# Nanobody replacements at a helical site on epoxyqueuosine reductase

A tyrosine on a helix is the most distinctive residue of this site on epoxyqueuosine reductase from Chloroflexota. The binder is a nanobody (VHH), and both chains are numbered sequentially as shown. All structures and effects on binding are a prediction model's estimates, and none is measured.

Target sequence: MKRAKRGGYLRNVAVALGNSGEPAAVRVLQGALESDPEPLVRGHSAWALGKLGTAESRRALDSALYKEKDPQVLAEIQSAFKIR

Starting nanobody: QVQLQESGGGLVAAGGSLRLSCAASGNTFRLIAMGWYRQAPGKERELVASISSSGVTIYADSVKGRFTISRDNAKNTVYLAMASLKPEDTAVYYCAALDPDGDAGSVYREAAYNYWGQGTQVTVSS

Co-folded model of the target and the binder:
């Protein structure tokens, strides 16, 4: 697929990590949520953290809410609080 | 439903200090953030400071170094310690809170906050 973008690939990784339940997944997703240059990756990382539902995941979402400026990612972060 | 009640406002001389309190009651367990906005006469309401449930803070540039926001999660209360007060800090100070049902948006924007207190007057005399 010629148009497979890094964002699409990493979104799929975020989904897999969110479904895994692994503690290490939170650290990877938090890093992506805080620093990844692509809004798609940050948004799905927020979704995945919401799926994991741990206290650490919520702290990561909390912090990102205060740093994020992209309206689509902010919507994803706020939606992630609703998952749990 | 969340209710917010401010206290601690009043008249203070320039250079003085005040501490505002905001107690939240009702369904507070879902609150993501609480903060303070202020509105001076003839001006738009502006952010002063905000704190997340995990303790992450932001401040307006005009108050950095002089104001400190903090929270007591056991009491569902947020405090604004105001020092080195200036006449331009004169305003009605409003407590605001955000839960997941609010508008998606930046915590710097007042539209993100879906609960508001009645406000408390702070007046700084020269």
């Amino acid at each position: 697929m010629k148009r497979a973008k890094r964002g699409g690939y990493l979104r799929n990784v975020a989904v897999a990590l969110g479904n895994s339940g692994e503690p290490a997944a939170v650290r990877v997703l938090q890093g992506a949520l805080e620093s990844d240059p692509e809004p798609l990756v940050r948004g799905h990382s927020a979704w995945a953290l919401g799926k994991l539902g741990t206290a650490e995941s919520r702290r990561a979402l909390d912090s990102a809410l205060y740093k994020e400026k992209d309206p689509q990612v902010l919507a994803e972060i706020q939606s992630a609080f609703k998952i749990r | 439903q969340v209710q917010l009640q401010e206290s601690g406002g009043g008249l203070v001389a320039a250079g003085g200090s005040l501490r505002l309190s905001c107690a939240a009651s009702g369904n507070t367990f879902r609150l993501i953030a609480m903060g303070w906005y202020r509105q001076a006469p003839g001006k738009e309401r502006e952010l002063v400071a905000s704190i997340s449930s995990s303790g992450v803070t932001i401040y307006a540039d005009s108050v950095k170094g002089r104001f400190t926001i903090s929270r007591d999660n056991a009491k569902n209360t947020v405090y604004l310690a105001m020092a080195s007060l200036k006449p331009e800090d004169t305003a009605v100070y409003y407590c605001a809170a955000l839960d997941p049902d609010g508008d998606a948006g930046s915590v710097y924007r007042e539209a993100a906050y879906n609960y508001w207190g009645q406000g408390t007057q702070v007046t700084v005399s020269s």

The tyrosine, target Y66, packs against nanobody A33, S50, S52, V56, I58 and V107 and hydrogen-bonds with S50 and the CDR2 backbone. Nearby, CDR2 serines S53 and S54 bond to target D62. The CDR3 backbone bonds to target Q78, while I32 in CDR1 rests on target L65 and F81.

Each mutant is built on and compared with the incumbent, the best design so far, which is initially the starting nanobody.

## P100V/A104P

The CDR3 mutant P100V/A104P is predicted to bind more weakly. In the incumbent, P100 lies against target F81 and K82 and bonds to Q78 through its backbone, while A104 touches target A75. Relocating a proline may reshape the loop, but the mutant has no reliable placement in which to check this.

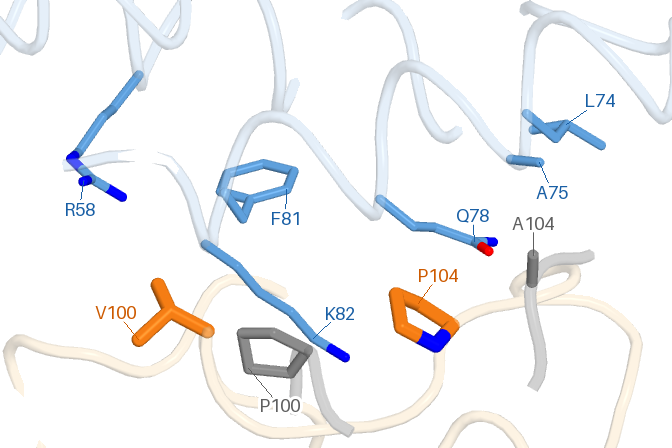
P100V/A104P near target A75, Q78, F81 and K82, with old side chains gray, new ones orange and target residues blue. In every panel, a dashed line is a polar contact in that particular model; some don't hold up in repeat predictions, and the text doesn't count them.

## R30I/P100G/R109E

Predicted affinity decreases sharply with R30I/P100G/R109E, and the binding mode becomes uncertain. Neither arginine has a steady target contact to lose. Glycine at 100 removes the ring that meets target F81 and K82 and may loosen CDR3.

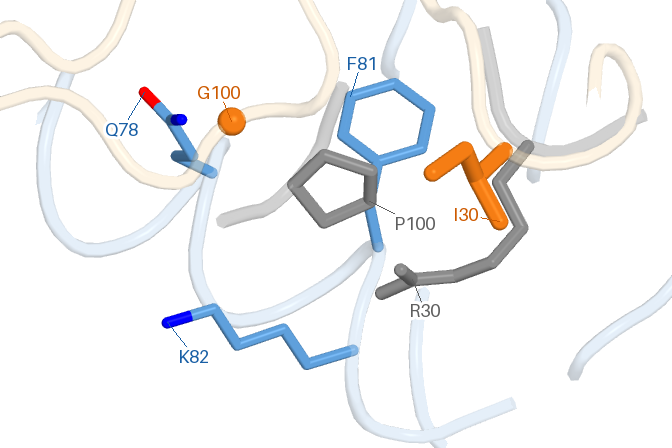
R30I and P100G laid onto the incumbent's pose, with target Q78, F81 and K82.

## S52G/S54L

In CDR2, S52G/S54L is computed to be strongly unfavorable, with no dependable docking. S52 packs against target Y66, and the S54 hydroxyl bonds to target D62. Stripping both hydroxyls may leave this version of the loop short of partners for the aspartate.

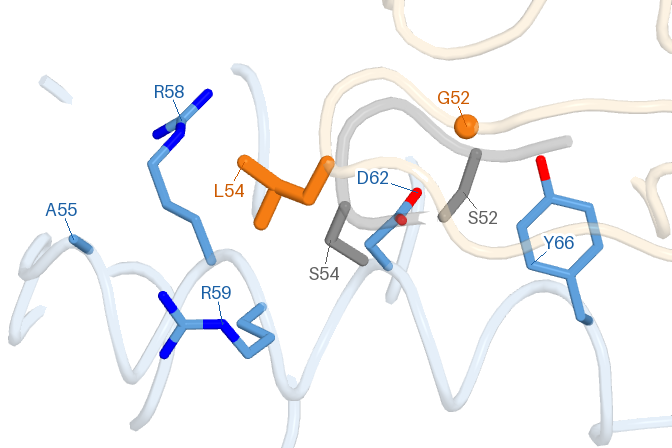
S52G/S54L beside target R58, R59, D62 and Y66.

## R30P/S106F

R30P/S106F is predicted to bind much more weakly, and its orientation is unresolved. R30 makes no lasting contact, and S106 in CDR3 only grazes target L74. Proline could distort CDR1, or the phenyl ring could crowd the target surface.

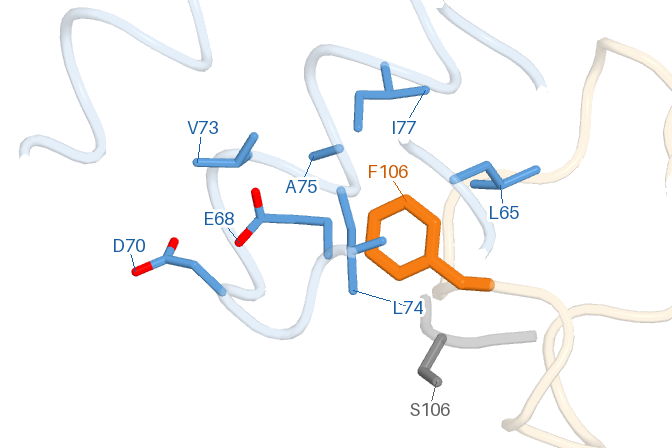
S106F laid onto the incumbent's pose, near target L65, E68 and L74.

## I32Y/G102T

A large decrease in predicted affinity follows I32Y/G102T. The model cannot place this mutant with confidence. Tyrosine may be too large for the space I32 fills between target L65 and F81, and threonine may restrict the backbone through which G102 bonds to target Q78.

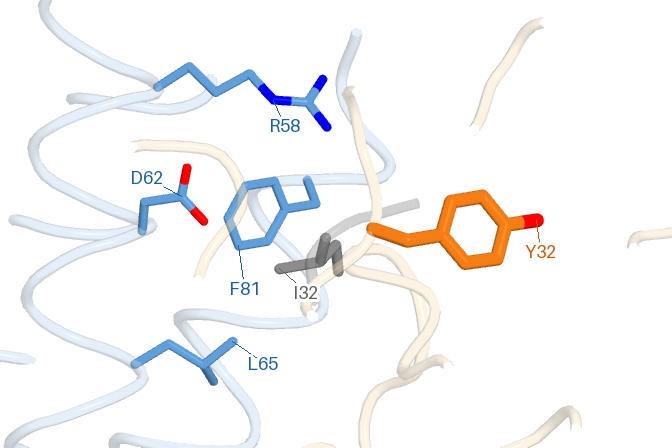
I32Y laid onto the incumbent's pose, with target D62, L65 and F81.

## P100K/S106W

P100K/S106W is computed to be highly unfavorable and yields no trustworthy complex. Lysine puts a positive charge where P100 touches target K82, which could be repulsive. Tryptophan adds considerable bulk where S106 skims target L74.

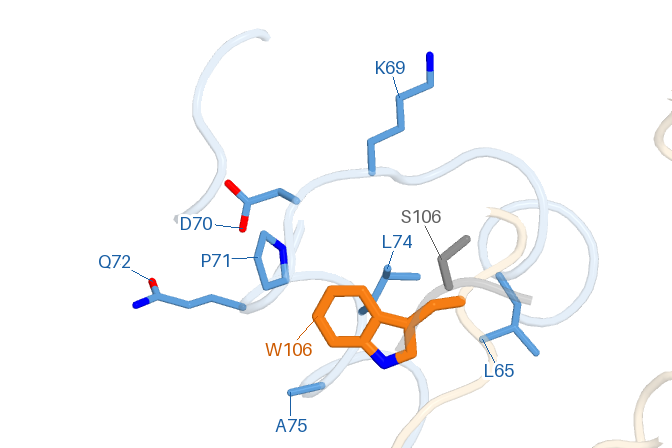
S106W near target L65, P71 and L74.

## I51M/D101M

The I51M/D101M mutant is predicted to bind more weakly, with its position on the target in doubt. I51 bonds to target Y66 through its backbone, so its side chain may matter indirectly by supporting CDR2. Methionine at 101 removes a negative charge lying just within reach of target K82.

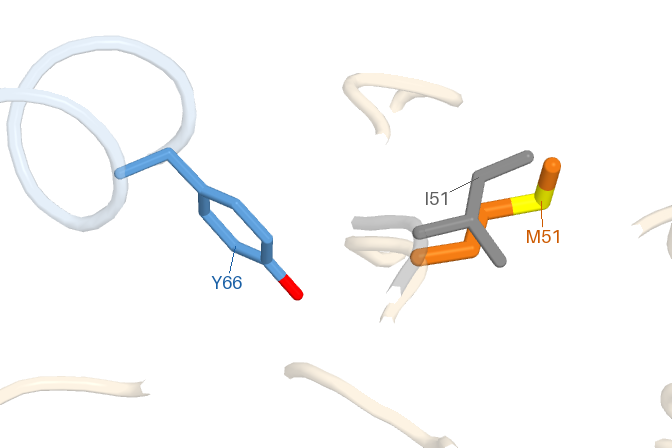
I51M beside target Y66.

## L31P/I51F/A104L

Predicted affinity decreases greatly for L31P/I51F/A104L, and no credible arrangement emerges. L31 has no regular contact, but the other replacements enlarge residues that meet target Y66 and A75. Crowding or a proline-induced change in CDR1 could be responsible.

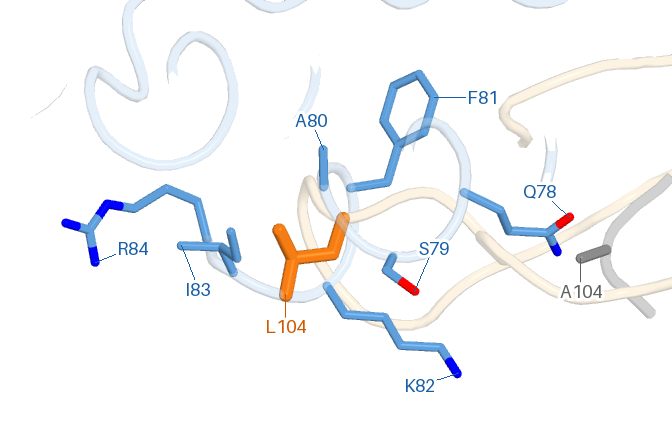
A104L laid onto the incumbent's pose, with target Q78, F81 and K82.

## S54R/G105N

S54R/G105N is predicted to bind far more weakly and lacks a well-defined pose. Arginine replaces a hydroxyl bonded to target D62 and may be repelled by target R58 and R59. Asparagine adds a side chain where CDR3 G105 passes close to target L65, L74 and Q78.

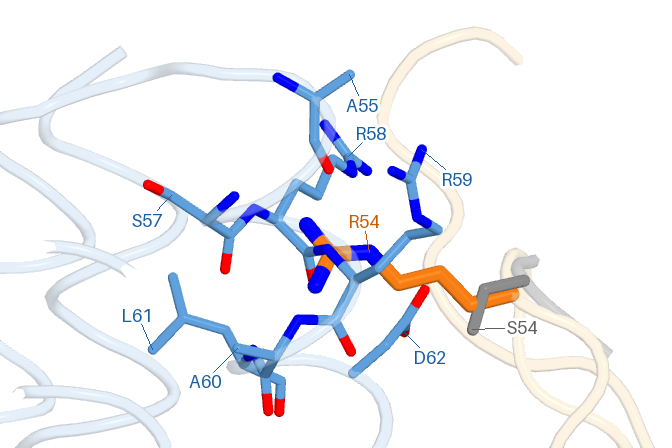
S54R laid onto the incumbent's pose, near target R58, R59 and D62.

## R30I/S53L

Predicted affinity increases with R30I/S53L, which becomes the incumbent. Position 30 stays out of steady contact. Position 53 trades its side-chain hydrogen bond to target D62 for a backbone one, so the aspartate keeps a partner. In CDR3, D101 gains a salt bridge with target K82. This suggests a small shift across the interface, although the contributions of the two replacements cannot be separated.

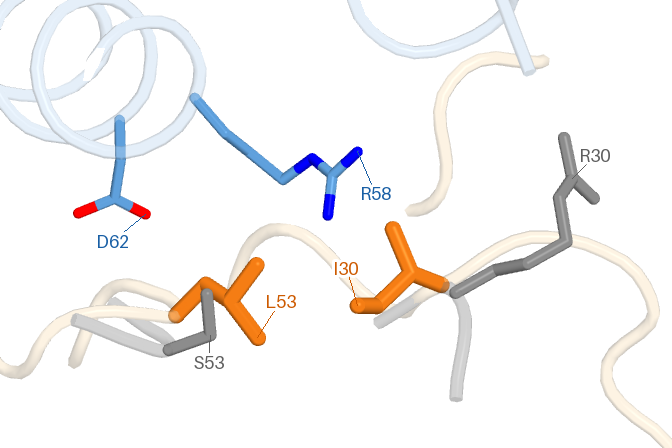
R30I/S53L with target R58 and D62.

## A104P/V107T

On the new incumbent, A104P/V107T is computed to be very unfavorable, and the docking is unreliable. A104 touches target A75, and V107 packs against target L65 and Y66. Threonine resembles valine in shape but brings a hydroxyl to that nonpolar contact, a plausible cost that this pair does not isolate.

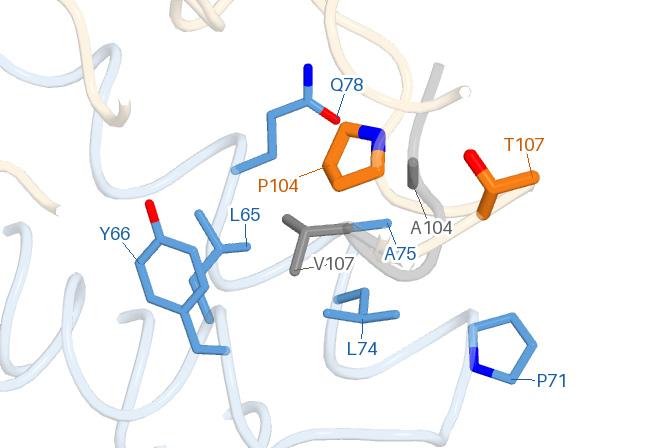
A104P/V107T near target L65, Y66, A75 and Q78.

## L53E/S54L/P100V

L53E/S54L/P100V is predicted to bind much more weakly, without a convincing placement. Glutamate puts a negative charge on a residue whose backbone bonds to target D62, while S54L removes a hydroxyl serving the same aspartate. Both could disturb that contact. The effect of exchanging P100 beside target F81 and K82 is unknown here.

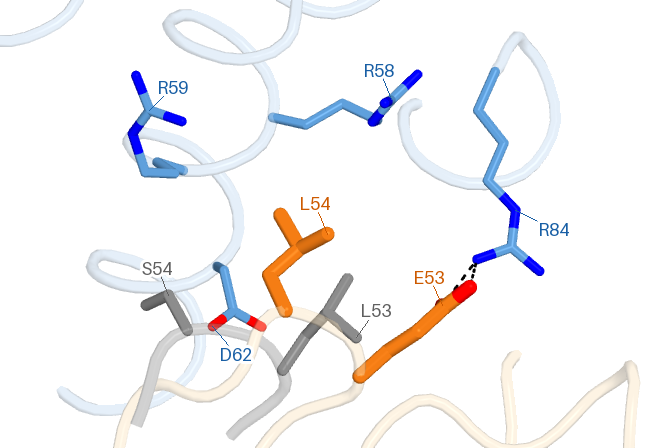
L53E/S54L beside target R58, R59 and D62.

## S52G/S54L/V56S

The CDR2 mutant S52G/S54L/V56S is predicted to bind more tightly and becomes the incumbent. Positions 52 and 54 lose their side-chain bonds to target D62, but S56, replacing a valine that packed on target S63 and Y66, engages D62 with both hydroxyl and backbone. The G55 backbone joins in. L54 keeps its backbone bond and lies along target R58, R59 and D62, while G52 retains the backbone bond to Y66. Elsewhere, I32 gains contact with target Q78 and P100 loses target F81.

S52G/S54L alone is computed to be strongly unfavorable on the starting nanobody. The relocated hydroxyl probably helps reverse that outcome, though R30I/S53L is now present too.

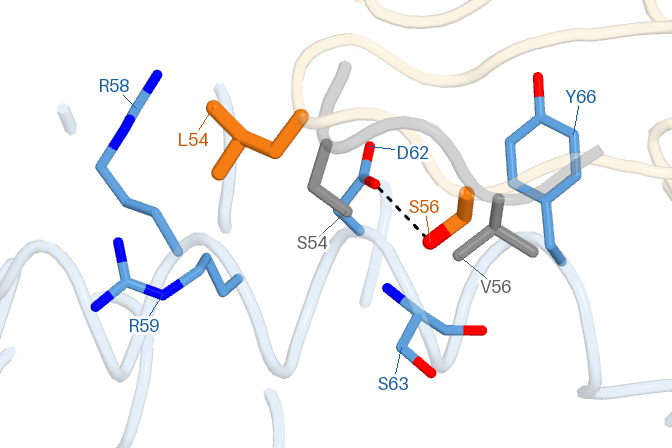
S54L and V56S with target R58, R59, D62, S63 and Y66.

## P100V/A104P

In this background, predicted affinity increases with P100V/A104P, and the pair is carried forward. V100 preserves the backbone bond to target Q78 and extends the packing at this position from K82 alone to Q78, F81 and K82. P104 keeps target A75 and exchanges L74 for Q78.

These compact nonpolar side chains appear to fit the helix well. The same pair is computed to be unfavorable in the starting design, so its benefit evidently depends on the intervening replacements, perhaps through how CDR2 seats the nanobody.

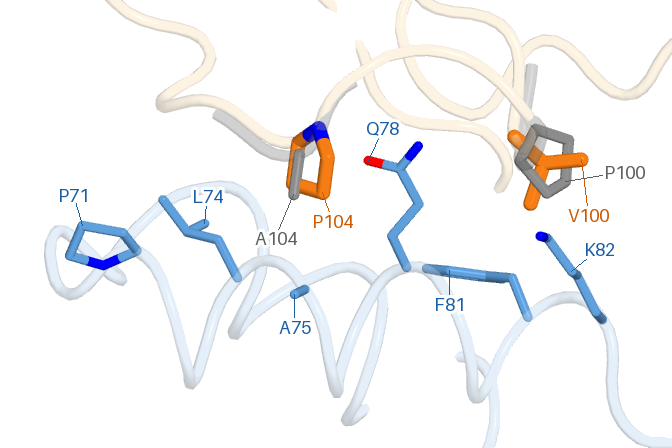
P100V/A104P against target L74, A75, Q78, F81 and K82.

## L98F/V100H

L98F/V100H in CDR3 is computed to be strongly unfavorable. H100 touches only target K82, losing valine's packing on Q78 and F81 and its backbone bond to Q78. F98 brushes target L65, where leucine brushed Q78. Contacts of A33 with target Y66 and P104 with Q78 also disappear, suggesting that the larger rings displace the loop.

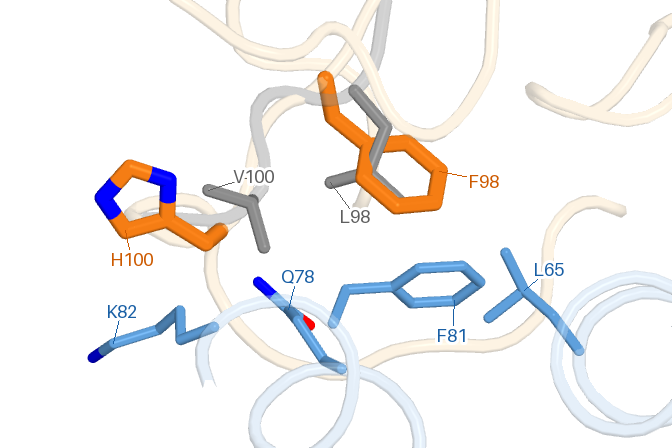
L98F/V100H near target L65, Q78, F81 and K82.

## D101G/Y108R

Predicted affinity is essentially unchanged by D101G/Y108R, and the incumbent stands. Glycine forfeits the salt bridge to target K82. Meanwhile, R108 bonds to the backbone of target Y66, which the tyrosine it replaces only skimmed. The changes may cancel, or both may matter little.

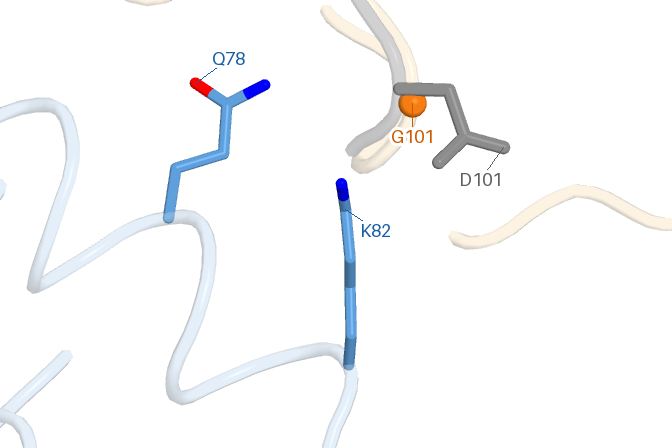
D101G beside target Q78 and K82.

## F29D/D101G

The F29D/D101G mutant is predicted to bind far more weakly. The salt bridge to target K82 is lost again, along with the packing of L53 on target F81 and of V100 and P104 on target Q78. Neither residue at 29 contacts the target steadily. F29 may instead support the fold of CDR1, although the uncompensated loss of D101 could also contribute.

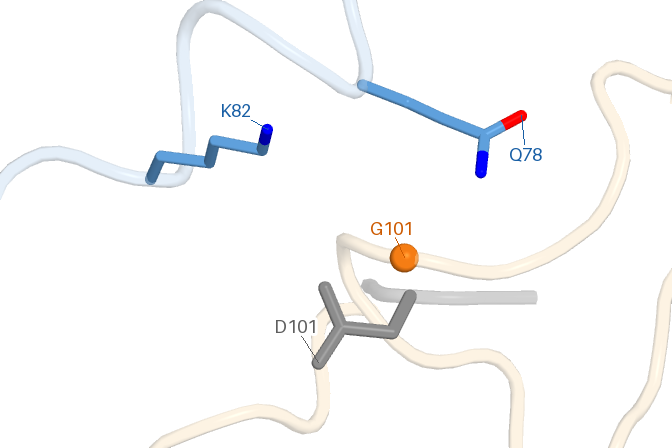
D101G near target Q78 and K82.

## T28V/F29D/R109Q

Predicted affinity decreases with T28V/F29D/R109Q. Positions 28 and 109 have no consistent contact before or after. D29 gains a backbone bond to target R84, but I32 and V100 lose target Q78, and L53 loses target F81. Similar losses in both F29D mutants point to a structural role for the phenylalanine, though neither tests it alone.

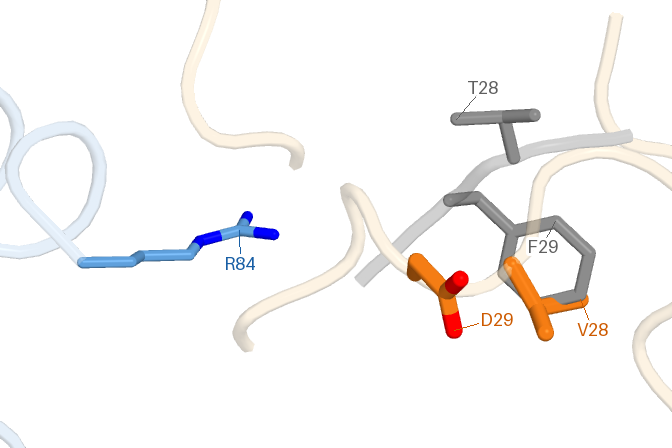
T28V/F29D with target R84, showing the old nanobody laid onto the new pose.

## What the target wants from a binder

The best design carries R30I/S52G/S53L/S54L/V56S/P100V/A104P. It is predicted to bind much more tightly than the starting nanobody, and its interface is modelled with confidence.

Final nanobody: QVQLQESGGGLVAAGGSLRLSCAASGNTFILIAMGWYRQAPGKERELVASIGLLGSTIYADSVKGRFTISRDNAKNTVYLAMASLKPEDTAVYYCAALDVDGDPGSVYREAAYNYWGQGTQVTVSS

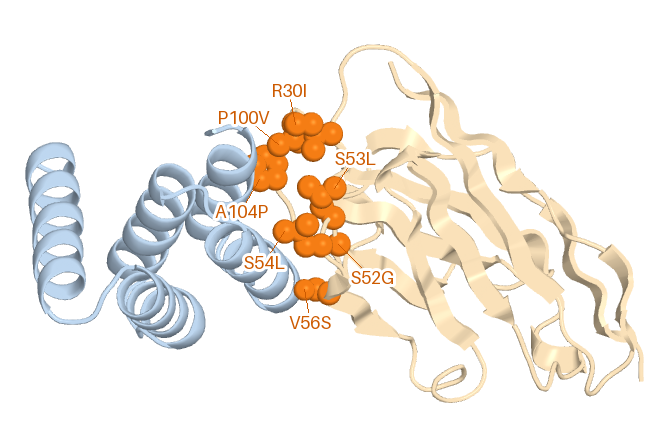
The final complex, with the target pale blue, the nanobody pale orange and side chains that differ from the start as orange spheres.

Around target Y66, the predictions favor close packing from A33, S50, S56, I58 and V107, with hydrogen bonds from S50 and the backbone at 51 and 52. For target D62, they favor backbone bonds along positions 53 to 56 and a nearby hydroxyl, supplied here by S56. That arrangement accommodates leucines at 53 and 54, which cover target F81 and the R58/R59 side chains, respectively.

Target Q78 is best served by the CDR3 backbone at 99, 100 and 102. Compact nonpolar side chains at 32, 100 and 104 cover the surrounding L65, A75, F81 and K82, with V100 and P104 favored only in the remodelled background. D101 complements K82, though it appears dispensable alongside R108.

The predictions disfavor mutants that bring bulky side chains to 32, 51, 98, 100, 104 or 106, charge to 53, 54 or 100, polarity to 107, or aspartate to 29. Because every mutant combines replacements, these cautions apply to combinations, and the effect of any single residue remains an inference.